Tuning a minibinder against Rpo7, edit by edit

The target is DNA-directed RNA polymerase subunit Rpo7 from Methanobrevibacter.

Target sequence: MTTIEGTVRIPPHRFGEPLEDVAIETLNESYNGQLDKNLGLIVGVTSIEEMGEGVLIMGDGAAYHNVIFNAIFFKPEQQEVVEGEVIDIAEFGAFVRIGPMDGLVHVSQVTDDYINYDPRNASLIAKESKKILTEGDRVRARIVTLSLKGKTVQESKIGLTMRQPNLGKFEWIEKEKAKALEKKMAKVE

Starting binder: MSLADFSPEHKRRIRRIIRRLRHRKRDSRRYAEYAQVFLDDIEDGGEDPAALEWLIFMLEQAEEREE

Predicted complex (target, then binder):
Amino acid sequence: MTTIEGTVRIPPHRFGEPLEDVAIETLNESYNGQLDKNLGLIVGVTSIEEMGEGVLIMGDGAAYHNVIFNAIFFKPEQQEVVEGEVIDIAEFGAFVRIGPMDGLVHVSQVTDDYINYDPRNASLIAKESKKILTEGDRVRARIVTLSLKGKTVQESKIGLTMRQPNLGKFEWIEKEKAKALEKKMAKVE
Amino acid sequence: MSLADFSPEHKRRIRRIIRRLRHRKRDSRRYAEYAQVFLDDIEDGGEDPAALEWLIFMLEQAEEREE
């Protein structure tokens, strides 16, 4: 959560409403979904710390207030481990929703096995291990690279990998943990 | 193929593939946009093996389809 100073415009037809509620709503409409290269994506304005006196501007009729407000930010970083849900399957990989943003797990980065795309079932299927990845699956991935140069979330690109230990579909991760424990218990004699 | 084996010729071939994909359907255009981000990372000195694997896979797939 970060504290921000700004200006909010309150139009005359809303003067009868609680000003703090109007200000929060207006700030959310102005800032939500905007991408800042330093702070990341503004997810929501949560509260107002201070609200100055209104200044009326001739010809406009609106009141302008200086405000200090709190907002929540989401900033993905390179090499960060993230968790999300598969929202789409394409021939070239899986799109994963990570918080308010999307990333792509390329087909070469899903697992160490050869991957077949099944368009009938909209799934990626590992040939030898028979692992299946499909829409709705929960996954853990690492950010390989990203571009946050646009002004909107749709212009951002996040590249992901699941092809490392402790990454992948959650059920795959749990199965690997179970296998490793069995090997350790078998060697304790 | 290692990063040391990733030649200027490989980069030129990837750029041609990206250009062709941008002129196709929406999924191909999305793929091309992500591939460009990975190529830019490598050209800026990135060393992540996963980024290189992506680009190599793209080259290998293009060669198979040309046959």
């Amino acid at each position: 959560m970060t504290t921000i100073e700004g200006t909010v415009r309150i139009p005359p037809h809303r003067f009868g409403e609680p000003l703090e509620d109007v200000a929060i709503e207006t700030l959310n409409e102005s800032y939500n979904g905007q991408l800042d290269k330093n702070l990341g994506l503004i997810v929501g304005v949560t509260s107002i710390e201070e609200m100055g006196e209104g200044v009326l501007i001739m010809g406009d009729g609106a009141a302008y207030h200086n405000v200090i407000f709190n907002a929540i930010f989401f900033k993905p970083e390179q090499q960060e481990v993230v968790e999300g849900e598969v929202i789409d399957i394409a021939e070239f990989g899986a799109f994963v929703r990570i918080g308010p943003m999307d990333g792509l797990v390329h087909v070469s980065q899903v697992t160490d096995d050869y991957i077949n795309y099944d368009p009938r079932n909209a799934s990626l299927i590992a040939k030898e291990s028979k692992k299946i990845l499909t829409e709705g699956d929960r996954v853990r991935a690492r950010i390989v690279t990203l571009s946050l140069k646009g002004k909107t979330v749709q212009e951002s690109k996040i590249g992901l990998t699941m092809r490392q230990p402790n990454l992948g579909k959650f059920e795959w991760i749990e199965k690997e943990k179970a296998k490793a424990l069995e090997k350790k218990m078998a060697k304790v004699e | 193929m290692s990063l040391a084996d990733f030649s200027p010729e490989h980069k030129r071939r990837i750029r041609r593939i990206i250009r062709r994909l941008r002129h196709r359907k929406r999924d191909s255009r999305r793929y091309a946009e992500y591939a460009q981000v990975f190529l830019d990372d490598i050209e800026d000195g990135g060393e992540d093996p996963a980024a290189l694997e992506w680009l190599i896979f793209m080259l290998e797939q293009a060669e198979e389809r040309e046959e």

All structures here are computed, and every statement about binding comes from a prediction rather than a measurement.

The first variant is A51→M, in the binder's third helix, and predicted binding is reduced. Alanine only grazes the target's V144, while methionine rests against V144 and T145. However, the binder's F38 loses its own contact with V144, so the added bulk may be competing with existing packing. The starting design remains the parent.

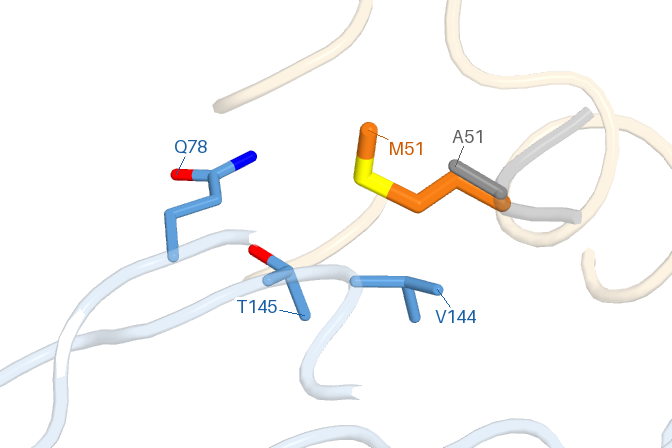
A51→M near the target's Q78, V144 and T145, with the old side chain gray, the new one orange and target residues blue. Dashes in these pictures mark polar contacts in a single prediction; some don't hold up in repeat predictions, and the text doesn't count them.

With F57→A and M58→F, also in helix 3, the modelled interface improves greatly. F57 lies against the target's H106, V107 and S108, whereas alanine just brushes H106 and S108. Neither residue at 58 makes steady target contact. Elsewhere, the binder's D41 gains a hydrogen bond to the target's Q78, and its W54 leaves the target's L104. Removing a ring might let the helices settle better, but the contacts don't clearly explain the gain, and neither edit can be credited alone. This variant becomes the parent.

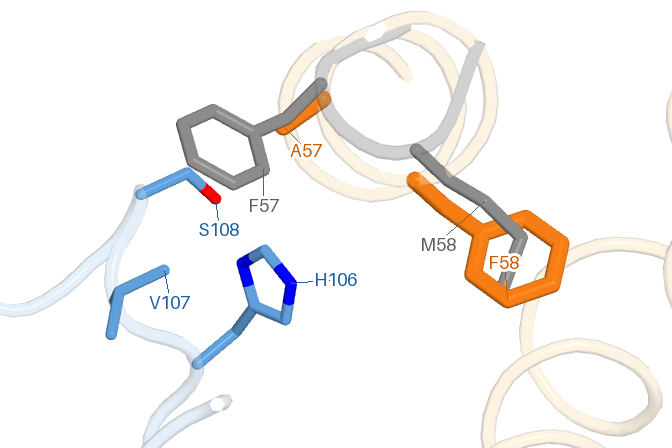
F57→A and M58→F, with the target's H106, V107 and S108.

The variant A50→Q is expected to be a much weaker binder. This helix 3 alanine fits against the target's V144 and T161; glutamine keeps only V144, and the pose shifts. The binder's R30 gains a salt bridge to the target's D102, while its D27 meets F92 and nears the like-charged D88. Its V37 loses the target's L146 and S147, and F38 loses V144. The space at 50 may be too tight for glutamine.

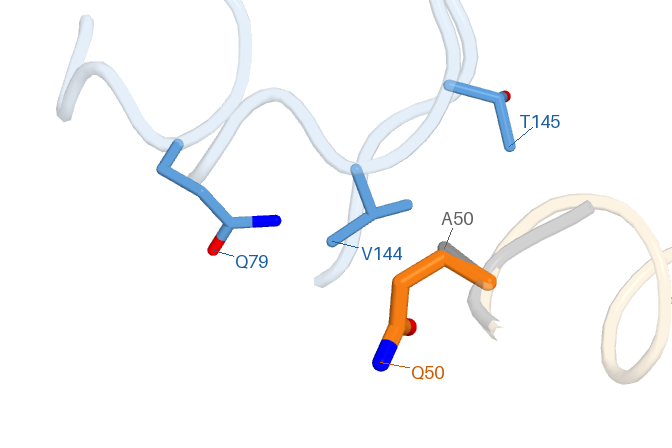
A50→Q near the target's Q79, V144 and T145, with the old binder laid onto the new pose.

Pairing F38→M in helix 2 with D48→K in the following loop sharply reduces predicted binding. In the parent, F38 covers the target's V144, T145 and G159, and D48 touches V144, hydrogen-bonds to Q79 and forms a salt bridge with R142. The variant cannot be placed reliably. Lysine would face a like charge in R142, a plausible problem, though this pair alone can't assign blame.

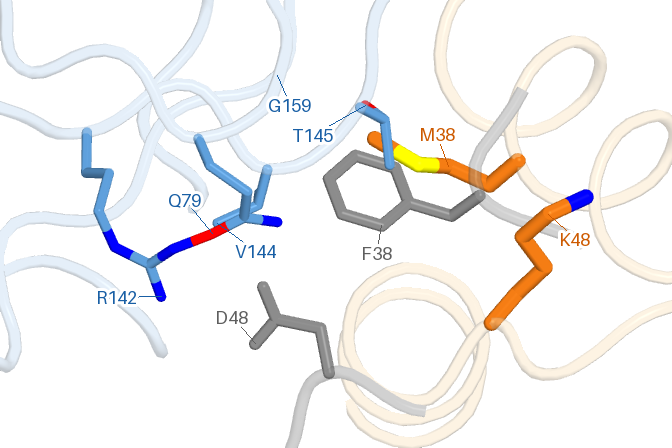
F38→M and D48→K, with the target's Q79, R142, V144, T145 and G159.

R65→Q, near the end of helix 3, leaves predicted binding essentially unchanged. Arginine forms a salt bridge with the target's E91, which glutamine hardly reaches. That charge pair seems to contribute little, and the parent is kept.

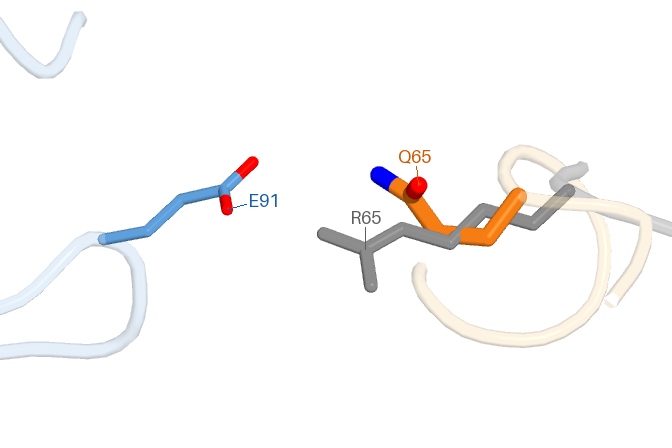
R65→Q beside the target's E91.

The modelled interface deteriorates badly with Y31→F in helix 2 and E53→D in helix 3. Phenylalanine keeps the tyrosine's packing against the target's F92 and H106 and adds L104, but it lacks the hydroxyl to hydrogen-bond with H106. Aspartate, a carbon shorter than glutamate, gives up a hydrogen bond to the target's Q109 and a salt bridge with R163, only skimming S108 and Q109. Both edits look conservative, yet each removes polar contacts, and either could be responsible.

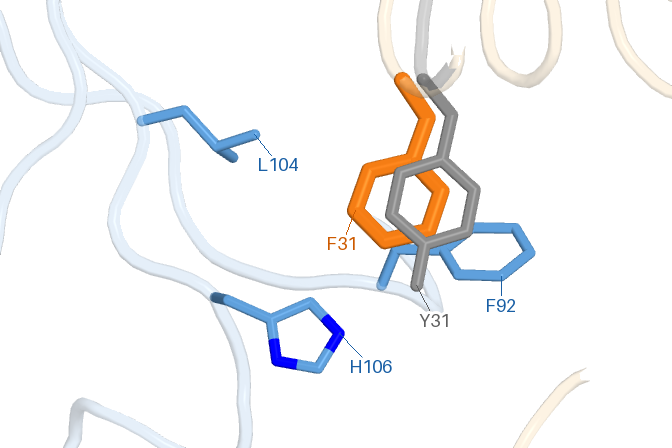
Y31→F with the target's F92, L104 and H106.

For F38→K, predicted binding is greatly reduced. The parent's ring sits on the target's V144, T145 and G159, while the lysine variant has no dependable pose. Burying a charge against this uncharged patch is probably too costly.

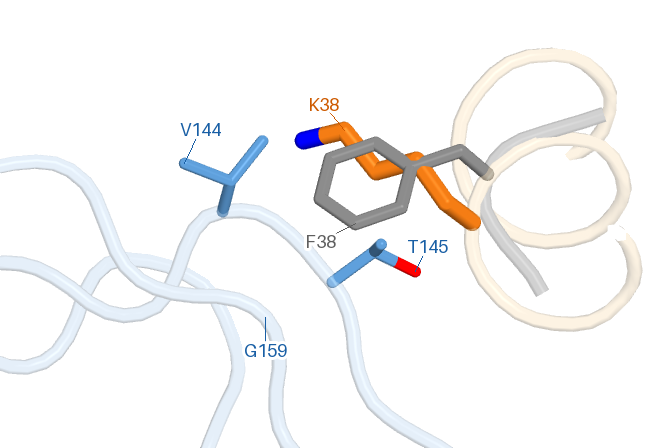
F38→K by the target's V144, T145 and G159, with the variant laid onto the parent's pose.

Y34→S, in helix 2, is expected to make a far weaker binder. Tyrosine nestles among the target's F95, L104, K157 and I158; with serine, the model finds no convincing placement. So small a side chain would likely leave this largely hydrophobic surface uncovered.

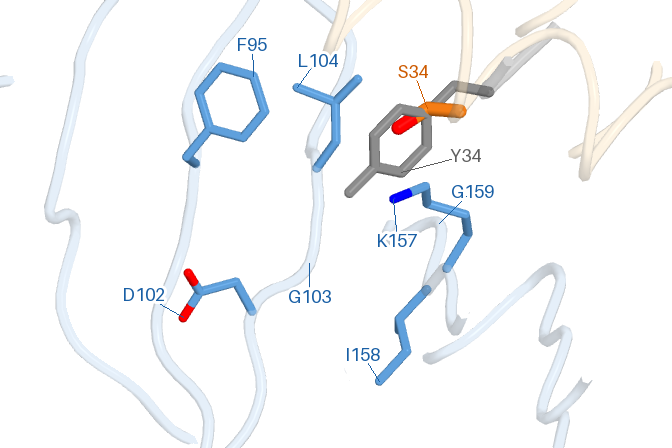
Y34→S among target residues including F95, L104, K157 and I158.

Making R30→Y and D41→Q together in helix 2 causes the modelled interface to deteriorate sharply. Arginine lies against the target's F95, but tyrosine finds no lasting contact. Glutamine retains the aspartate's hydrogen bond to the target's Q78 and its packing on T145, and adds hydrogen bonds to T145 and the V144 backbone. Meanwhile, the binder's Y34 loses F95 and its V37 loses L146. The lost packing may outweigh the new bonds, though the edits can't be separated.

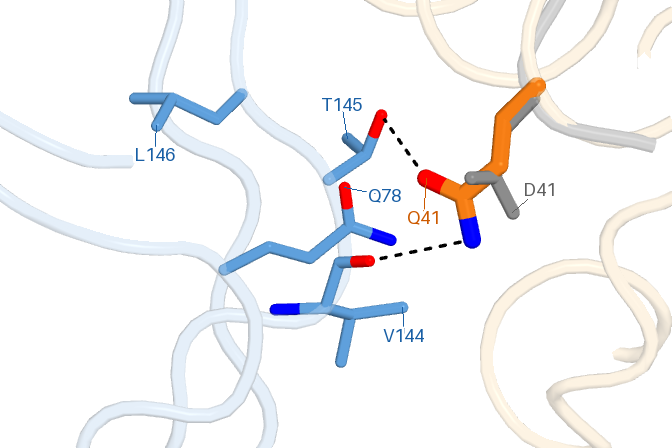
D41→Q with the target's Q78, V144, T145 and L146.

With F38→M alone, predicted binding is about the same. Methionine covers the target's V144, T145 and G159 just as phenylalanine does, suggesting that a sizeable hydrophobic side chain is enough here. It also points to D48→K as the likelier cause of the earlier pair's loss. The parent keeps F38.

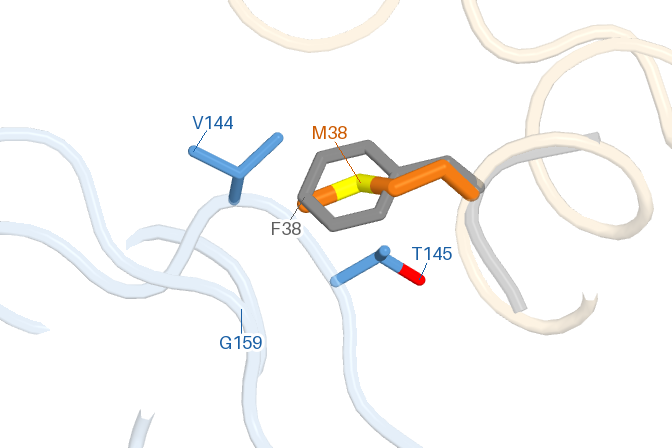
F38→M against the target's V144, T145 and G159.

Predicted binding is heavily reduced by Y34→I. The tyrosine's contacts with the target's F95, L104, K157 and I158 give way to an uncertain pose. Isoleucine is hydrophobic but short and branched, so together with the serine result this suggests that the site needs the ring's reach and shape.

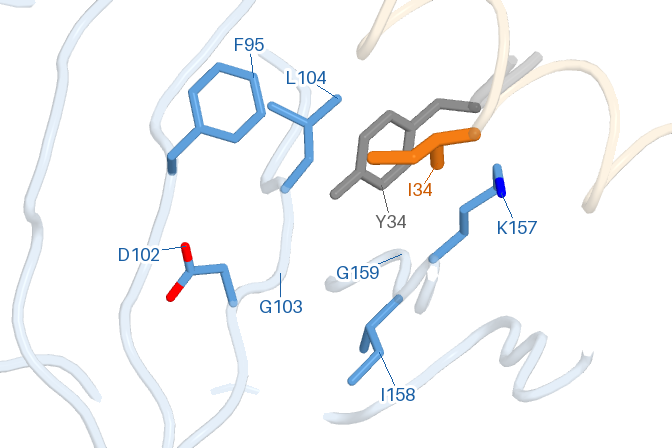
Y34→I among target residues including F95, L104, K157 and I158.

L21→W in helix 1, combined with R65→A, leaves the modelled interface about as good as the parent's. Neither residue at 21 touches the target consistently, and alanine at 65 drops the salt bridge to the target's E91. That bridge again looks dispensable. Neither edit is carried forward.

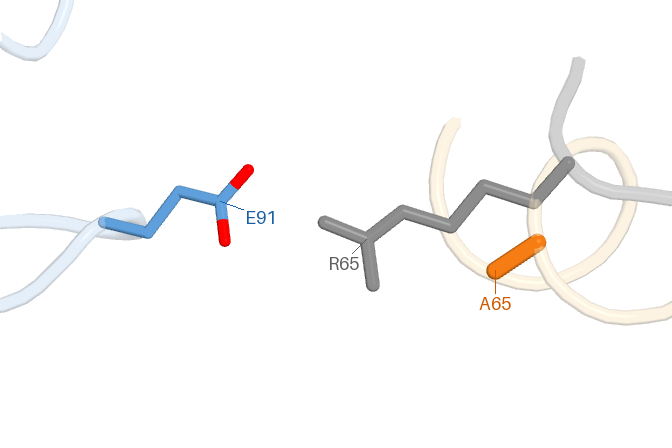
R65→A beside the target's E91.

A variant with Y34→K and F38→Y is expected to be a much weaker binder. The parent's two rings span the target's F95, L104, V144, T145 and K157 to G159, but this version has no trustworthy pose. Given the other results at 34, losing that tyrosine could be enough, so this says little about tyrosine at 38.

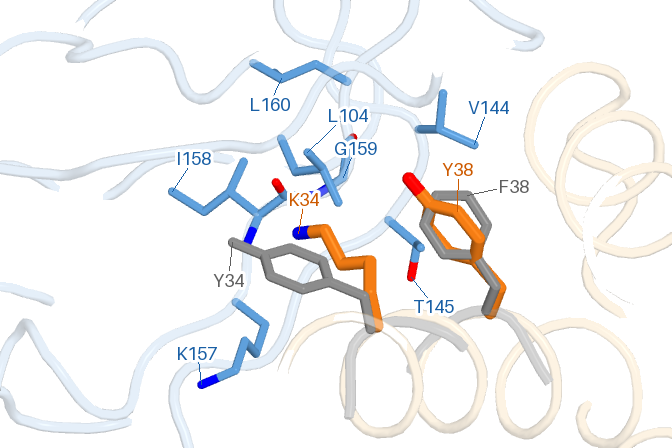
Y34→K and F38→Y near the target's L104, V144, T145 and K157 to L160, with the variant laid onto the parent's pose.

The modelled interface deteriorates with A50→I and A51→E. Isoleucine keeps the target's V144 but trades T161 for Q109, and glutamate presses on V144, which A51 only grazes. Both larger residues tried at 50 lose T161, consistent with a snug site, although a charge against valine could also hurt.

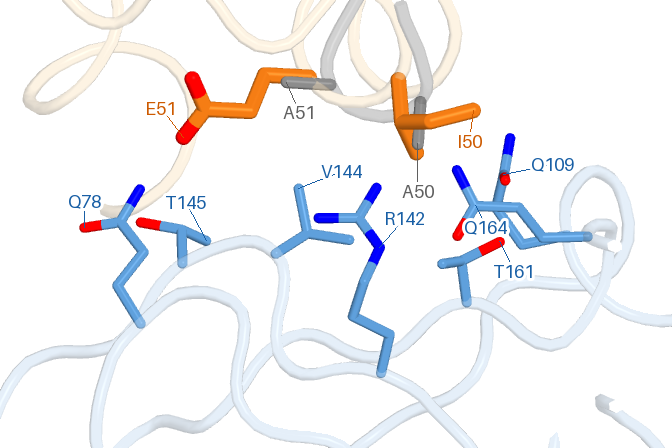
A50→I and A51→E among target residues including Q109, V144 and T161.

For R30→H with E33→V, both in helix 2, predicted binding is far lower. In the parent, R30 rests on the target's F95, and E33 both lies along K157 and forms a salt bridge with it. The variant cannot be positioned with confidence. Valine can't pair with lysine and histidine lacks arginine's reach, so either edit may matter.

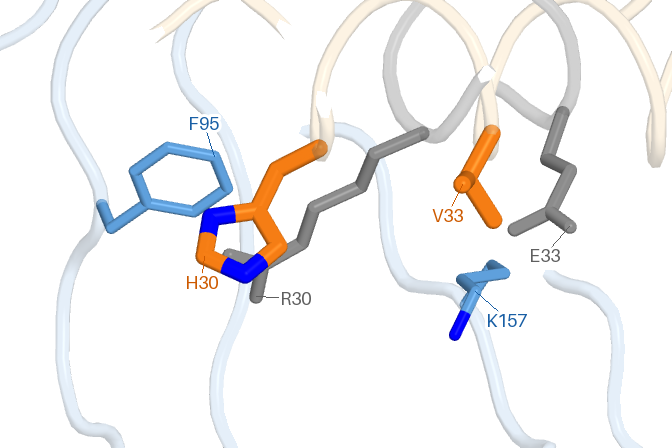
R30→H and E33→V with the target's F95 and K157.

A51→M, now on the parent carrying A57 and F58, is expected to give a stronger binder. Where alanine grazes the target's V144, methionine lightly touches T145 and L146, and the pose shifts. The binder's R30 gains a salt bridge to the target's D102, and its D27 meets F92 while nearing the like-charged D88. Its E33, Y34 and V37 lose packing on the target's K157, F95 and L146, respectively. The same new contacts appear with A50→Q, so they don't explain the gain by themselves. Since A51→M reduces predicted binding in the starting design, its effect evidently depends on the edits at 57 and 58. This variant becomes the parent.

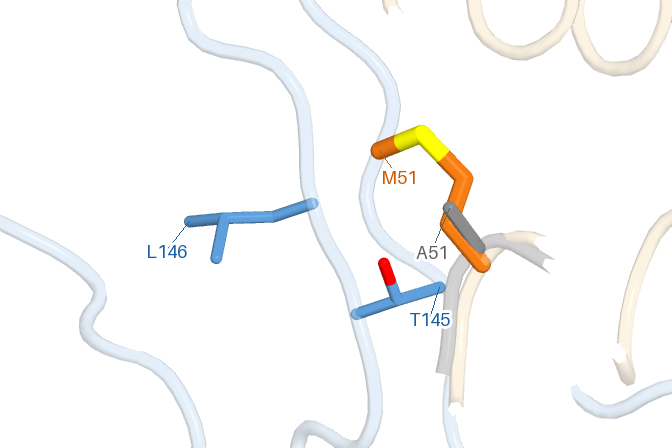
A51→M near the target's T145 and L146, with the old binder laid onto the new pose.

That design is the best overall, combining A51→M, F57→A and M58→F. It has a confidently modelled interface and is expected to be a much stronger binder than the start.

Final binder: MSLADFSPEHKRRIRRIIRRLRHRKRDSRRYAEYAQVFLDDIEDGGEDPAMLEWLIAFLEQAEEREE

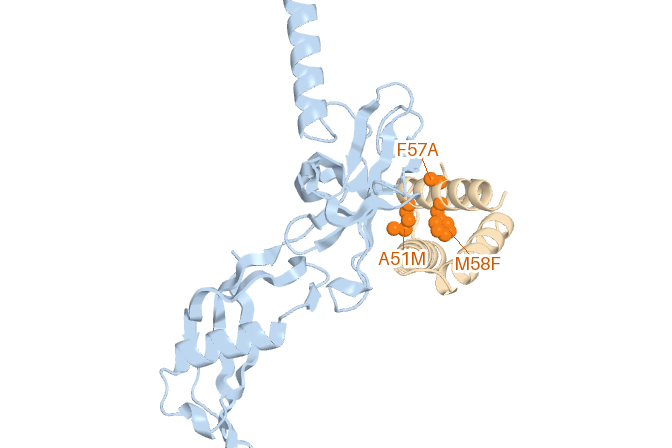
The final complex, with the target pale blue, the binder pale orange and side chains that differ from the start as orange spheres.

For this target, the predictions favor an interface carried by the binder's helix 2. They most clearly want tyrosine at 34, against the target's L104, K157 and I158, and a large hydrophobic residue at 38, where phenylalanine ends up against T145, L146, S147 and K157. Methionine also serves at 38, at least before the final pose shift.

On evidence from paired edits, they also favor keeping the binder's R30 by the target's F95 and D102, Y31 by F92 and H106, and E33 opposite K157. The same goes for the binder's D48, which finally hydrogen-bonds to the target's Q78 and T145, and more tentatively for D41 and E53. Helix 3 does best with alanine at 50, the A57 and F58 pair, and methionine at 51 alongside that pair, while 65 is permissive.

The predictions argue against replacing the ring at 34, putting lysine at 38 or probably 48, and adding bulk at 50. They also warn against judging an edit by its new contacts alone, since gains at one position can come with losses at another.